Shaping a minibinder for a Rap1a immunity protein

A methionine, long, flexible and oily, sits with two others on a short helical stretch of our target, the Rap1a immunity protein domain-containing protein from Novosphingobium. The site also takes in neighboring helices and a polar loop. All structures and binding outcomes here come from computation, and none has been measured.

Target sequence: MNRSILGLALLVTATPALAGPGDMSVATFLSKVDGLKTKGMMAMFSGDIKVLKAEGMAAGQAYKQRLAAERAQGRPSSCPPKGSTINSNQLIAHLNTYAPAARPATSMKTAFADYFIKTWPCR

Starting binder, 94 residues: SNKPLEEKVFQMFLQLQFQPPLRADDDDDDAEEIAEEFQEIAAQFQRVFRRIIARHEHHHHHHHHHGHFEFTEEEQAELRRLMRRFRRVLDRLQ

Here is the predicted structure of the unmutated complex.
């Protein structure tokens, strides 16, 4: 019996996960929101608007991908109704529920997932 | 000073930056249409604010105005119209 089967392993090299959108801490996110509040109308032209938007969108996309994989395994972490969303007011209110000491160690990706898991637990 | 209006406009603009948010699942054509409406409303807010800022800079030569802006009656009406439009689009999400 000849066992000379060359397994050609396709190395899908995932690029290393650098600290990028969605990795911002809750503490930093809230600090930037507070900074925008102090700027009044000038906040509309702050570069932090785009940064915070990118963080929220990346955190949401990360949980969407996680939940799809979990559903495929039959063990979803949350059971939101179809079309469920979170807006900026709900997100900021949720972030403020973290104890101040926990905020620097909590990423936006983690916080977004926590919101969905808390709000729409599975039966 | 139009503090209450300025604060309301800021809060609505911030909310616009996350609309349509942060969906956990894919959604249909209604979500795309609503997203386009939010983008248009945000652009209109920025155009109004650009005019307000330019007017203040024209009146305050070489002195930067920190803090709050004074809105003309026309600017207030335009801002309130945009705020009503935004609220109507939000109601379509519910």
């Amino acid at each position: 019996m000849n066992r000379s089967i060359l397994g050609l392993a396709l190395l899908v090299t995932a690029t290393p996960a650098l600290a990028g959108p969605g990795d911002m801490s809750v503490a930093t996110f809230l600090s930037k929101v507070d900074g925008l509040k102090t700027k009044g109308m000038m906040a509309m032209f702050s570069g932090d608007i785009k940064v915070l938007k990118a963080e929220g969108m990346a955190a949401g996309q990360a949980y969407k991908q996680r939940l799809a994989a979990e559903r495929a395994q039959g063990r979803p972490s949350s059971c939101p109704p179809k079309g469920s969303t979170i807006n900026s007011n709900q997100l900021i209110a949720h972030l403020n529920t973290y104890a101040p000491a926990a905020r620097p160690a909590t990423s936006m990706k983690t916080a977004f997932a926590d919101y969905f898991i808390k709000t729409w637990p599975c039966r | 000073s139009n503090k209450p209006l300025e604060e309301k406009v800021f809060q609505m603009f911030l909310q616009l930056q996350f609309q349509p948010p942060l969906r956990a699942d894919d959604d249909d054509d209604d979500a795309e249409e609503i997203a386009e409406e939010f983008q248009e409303i945000a652009a209109q807010f920025q155009r109004v604010f650009r005019r307000i800022i330019a007017r203040h800079e024209h009146h305050h030569h070489h002195h930067h105005h920190h803090g709050h802006f004074e809105f003309t009656e026309e600017e207030q009406a335009e801002l309130r119209r945009l705020m009503r439009r935004f609220r109507r689009v939000l109601d379509r999400l519910q």

Each candidate makes swaps in the best binder so far, the current lead, and is compared with it.

Problem. What do Q15L and F18L, both in the binder's first helix, do to the starting design?

Solution. They bring a predicted gain and become the current lead. Q15 only grazed the target, whereas L15 rests against target S88 and N89 and hydrogen-bonds to S88 through its backbone. The smaller L18 keeps target L52 but gives up F29, K53 and S88. The binder shifts, and its Q19 bonds to the target's I86 backbone. Neither swap can be credited alone.

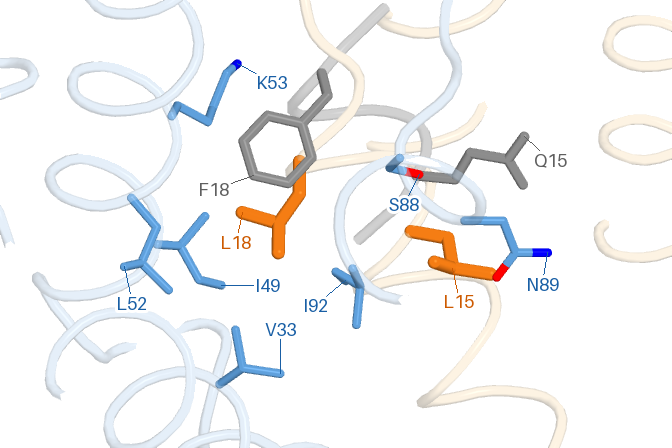
Q15L and F18L near target L52, S88 and N89, with old side chains gray, new ones orange and target residues blue. Dashes in these pictures mark polar contacts in a single prediction; only those that persist from model to model count as bonds in the text.

Problem. What happens with the polar swap L15N?

Solution. Predicted binding is weaker. Asparagine hydrogen-bonds to target S88 but loses leucine's packing on S88 and N89, and binder Q19 loses its bonds to the target backbone. Nonpolar bulk here may help seat the nearby binder loop.

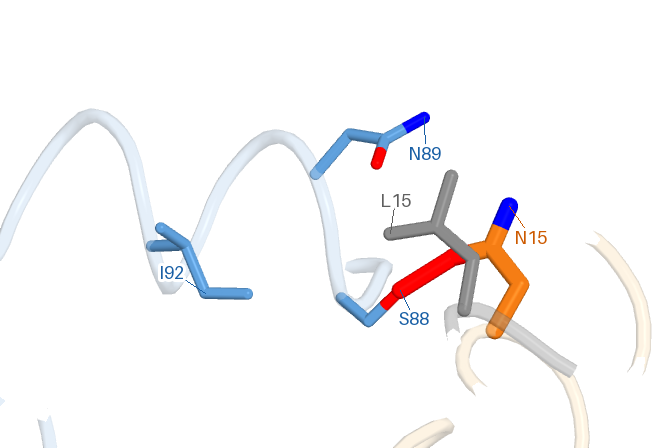
L15N beside target S88, N89 and I92.

Problem. How do F49Y and R50M, in the second helix, fare?

Solution. The candidate ranks far worse. In the lead, F49 lies against target M41 and M44, and R50 against M44. A hydroxyl may be unwelcome among methionines, but with no reliable placement for this binder, the cause stays uncertain.

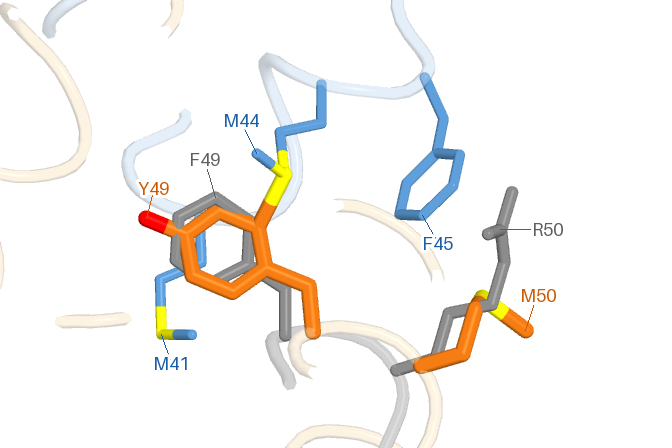
F49Y and R50M with target M41, M44 and F45.

Problem. What follows from Q19L and P20F, in the loop after the first helix?

Solution. A predicted loss. L19 still touches target N87 but lacks the amide that bonded to the I86 and S88 backbone. P20 lay on target I86 and S88; F20 reaches K53, G56, M57, L91 and F112 and forms a backbone bond with I86. The binder shifts, and the new contacts apparently do not repay what is lost.

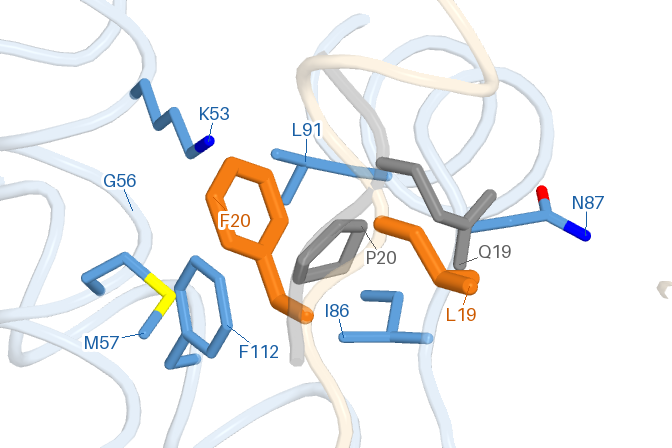
Q19L and P20F near target M57, I86, N87 and L91.

Problem. Where do F10Y and L14E take the first helix?

Solution. To a large predicted loss, with no trustworthy pose. F10 covered target L36, K37, G40, M41 and A43, while L14 met L36. Burying a hydroxyl or a charge there could be costly, though we cannot separate the two.

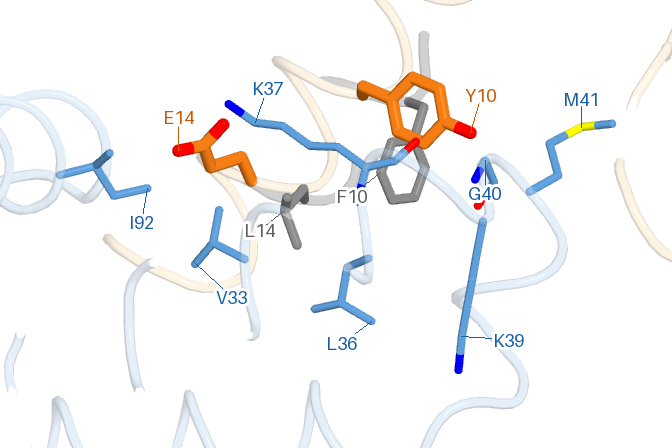
F10Y and L14E laid onto the earlier pose, near target L36, K37 and M41.

Problem. What of L18H in the first helix with D25Y in the loop?

Solution. Predicted binding is much weaker, and the binder's position becomes uncertain. L18 touched target L52, and D25 lay against target K64. Putting a polar ring by a leucine or removing an acid beside a lysine might each be responsible.

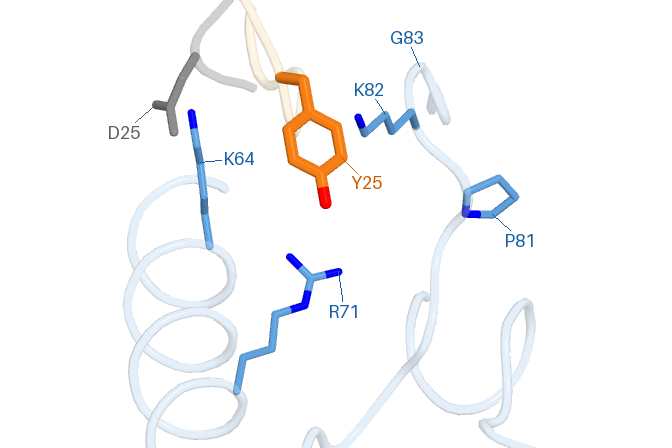
D25Y laid onto the earlier pose, near target K64, R71 and K82.

Problem. How does the binder respond to E6Q in the first helix and L22P in the loop?

Solution. It ranks better, and both swaps carry forward. Position 6 has no lasting target contact before or after, and proline gives up L22's faint touch on target S84, T85 and I86. The contacts do not explain the gain, though proline may stiffen the loop.

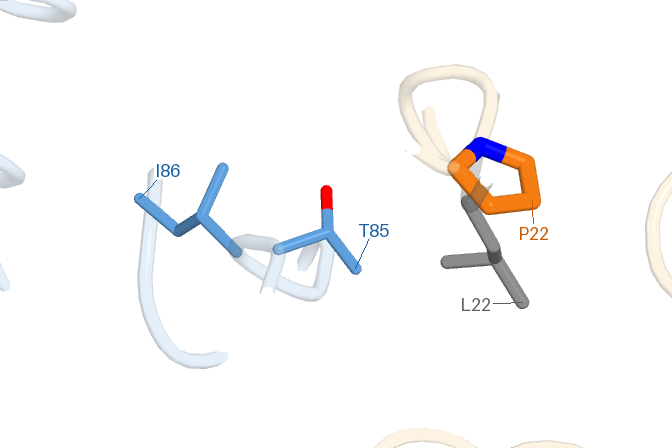
L22P near target T85 and I86.

Problem. What does F10N do on its own?

Solution. Predicted binding is stronger, making this the current lead. By this stage F10 rests only on target G40, while the smaller N10 meets both G40 and M41. Perhaps this spot has little use for a large ring.

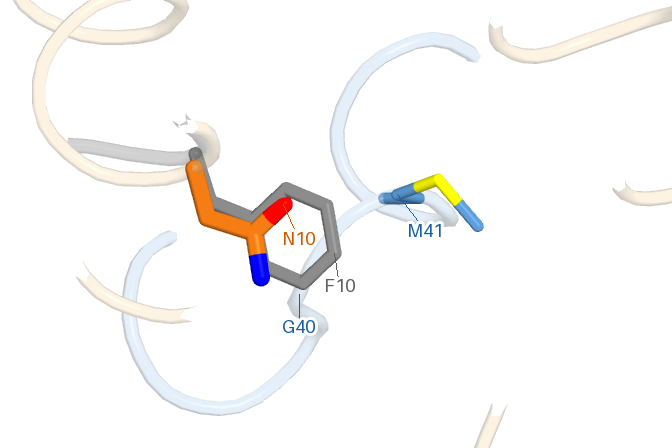
F10N against target G40 and M41.

Problem. What comes of G67N, in the loop after the second helix?

Solution. The ranking is essentially unchanged, so the lead stays. Glycine had no stable contact, and asparagine bonds to the backbone of target T38. A bond at the edge of the site may merely replace one with water.

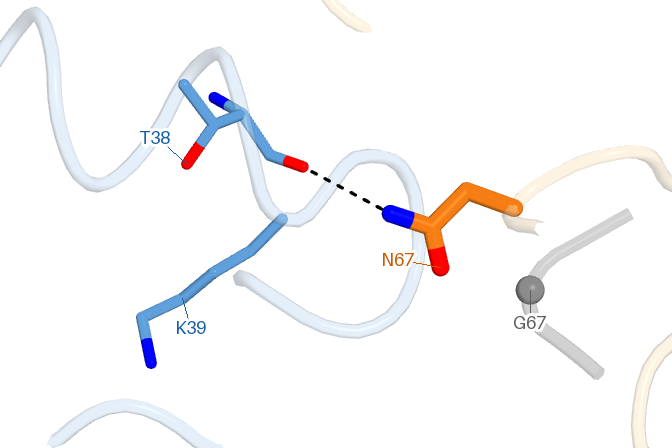
G67N near target T38 and K39.

Problem. How do E7R in the first helix and R23F in the loop compare with the lead?

Solution. They give a predicted gain and are kept. Position 7 stays clear of the target. R23 lay along target G83 and S84, bonding to the G83 backbone; F23 nestles among Y63, K64, L67, T85, F112 and F116, and its backbone bonds to T85. Filling this largely hydrophobic pocket is the likely reason, although R23F is not tested alone.

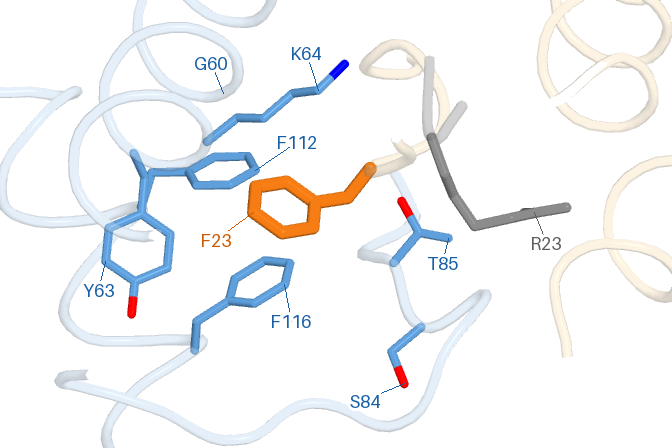
R23F among target Y63, K64, T85, F112 and F116.

Problem. What if P20F is paired with G67N?

Solution. The predicted loss is large. F20 trades proline's contact with target S88 for G56, M57 and L91, and binder Q19 loses its bond to the I86 backbone. N67 now only brushes target T38, K39 and M42. The ring may be unsettling the binder's loop.

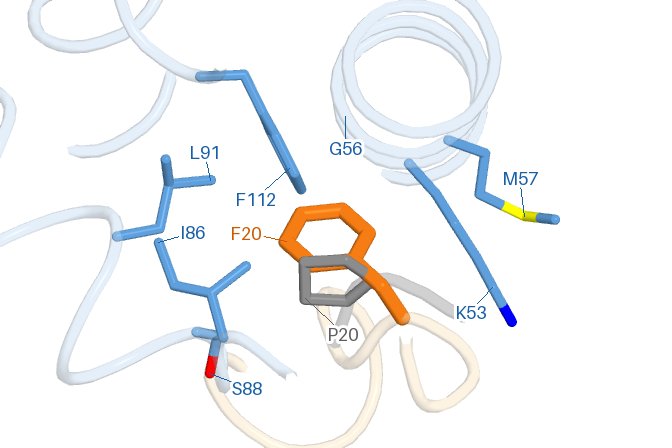
P20F near target G56, M57, S88 and L91.

Problem. And P20F with Q76A, in the third helix?

Solution. This ranks worse. Position 76 makes no lasting target contact in either form. F20 again leaves target S88 for G56, M57 and L91, and binder Q19 again lets go of I86, which casts suspicion on P20F.

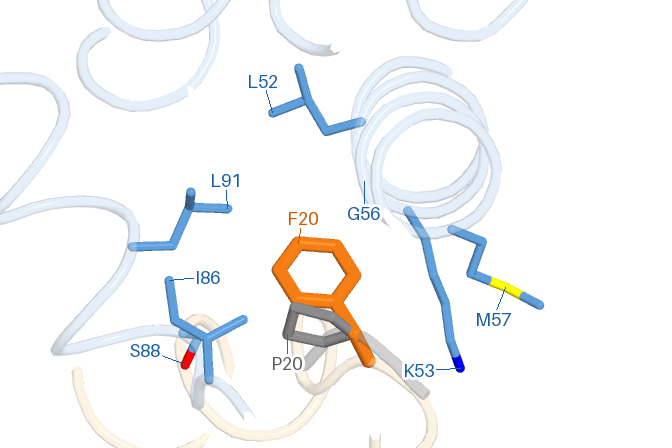
P20F with target G56, M57, I86 and L91.

Problem. How does L15N fare in the current lead?

Solution. Predicted binding weakens. N15 keeps the backbone bond to target S88 and adds a bond to N89, but leucine's packing disappears, and binder F23 loses its hold on target T85. An extra hydrogen bond seems a poor substitute for a snug fit.

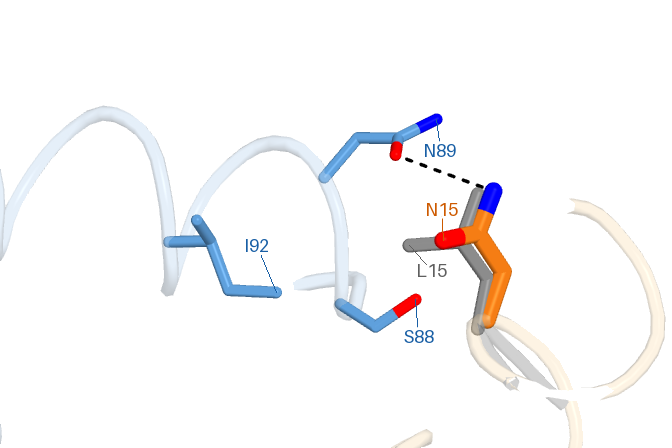
L15N next to target S88 and N89.

Problem. What does P20F do alone?

Solution. It ranks worse, so this swap is enough for a predicted loss. The ring moves from proline's place on target S88 to G56, M57, I86 and L91. Binder Q19 gains a bond to S88 but loses target I86 and N87, and binder F23 slips off L67. Proline probably holds the loop in a shape that serves its neighbors.

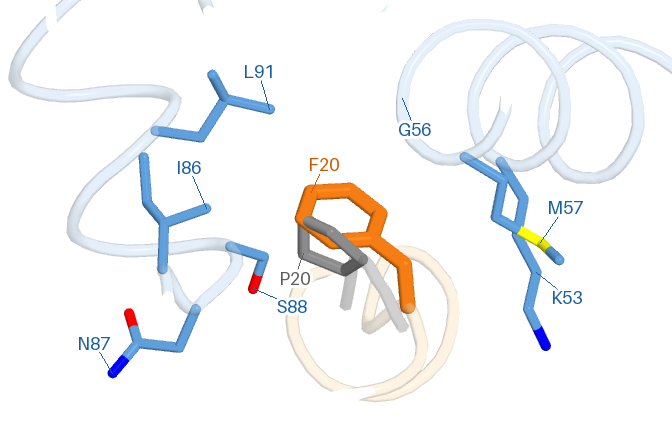
P20F among target G56, M57, I86 and L91.

Problem. What happens when L15N and P20F come together?

Solution. Predicted binding is far weaker. N15 scarcely reaches target S88 and N89, and F20 leaves S88 for G56 and M57. The binder shifts, and its Q19 loses the bonds to the I86 and S88 backbone. Two supports for the same loop appear to be gone at once.

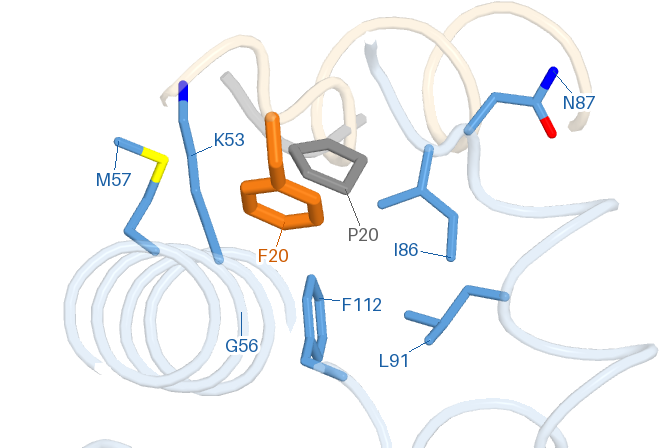
P20F near target G56, M57 and I86.

Problem. What about N10L in the first helix with Q46R in the second?

Solution. The pair ranks far worse. L10 adds target A43 and M44 to asparagine's contact with G40, while R46 loses glutamine's contact with M44. Farther off, binder F23 parts from target T85. Leucine may crowd this end of the site, but arginine could equally be the cause.

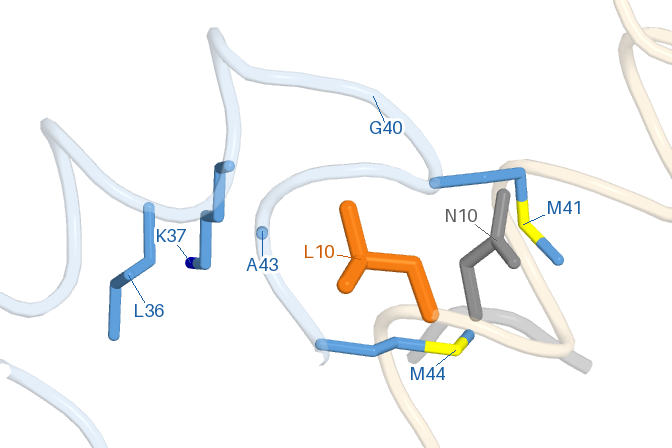
N10L near target G40, A43 and M44.

Problem. How do the loop swaps Q19H and G67N turn out?

Solution. As a predicted loss. H19 still lies on target N87 but lacks glutamine's bonds to the I86 and S88 backbone, and position 67 makes no stable contact either way. Since G67N alone was neutral in an earlier lead, those missing bonds are the likelier cause.

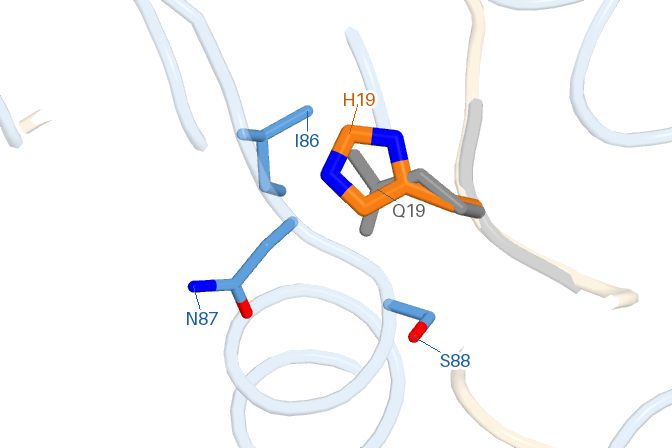
Q19H beside target I86, N87 and S88.

The best design carries E6Q, E7R, F10N, Q15L, F18L, L22P and R23F. It ranks far better than the start, and its predicted interface is confident.

Final sequence: SNKPLQRKVNQMFLLLQLQPPPFADDDDDDAEEIAEEFQEIAAQFQRVFRRIIARHEHHHHHHHHHGHFEFTEEEQAELRRLMRRFRRVLDRLQ

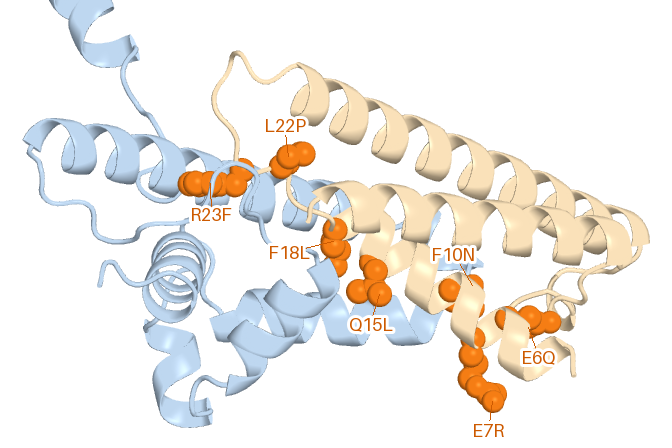
The final complex, with the target pale blue, the binder pale orange and changed side chains as orange spheres.

What does this target want? The predictions favor nonpolar cover for its M41, M42, M44 and F45, supplied by binder F13, F49, I52, I53, F69 and F71, with Q46 and R50 also lying on M44. They favor asparagine over phenylalanine at binder position 10, beside target G40, and the leading designs keep leucines at 14 and 18 against target L36 and L52.

Around the target's I86 to N89, the predictions favor leucine at binder position 15 for packing, glutamine at 19 for bonds to the backbone, and proline at 20. Phenylalanine at 23 appears to suit the pocket of target Y63, L67, F112 and F116, while binder D26 forms a salt bridge with target K64.

They argue against asparagine at binder position 15 and phenylalanine at 20, despite the new contacts these offer. Less certainly, since the swaps came in pairs, they discourage removing the amide at 19 or adding polar groups at 14, 18 and 49.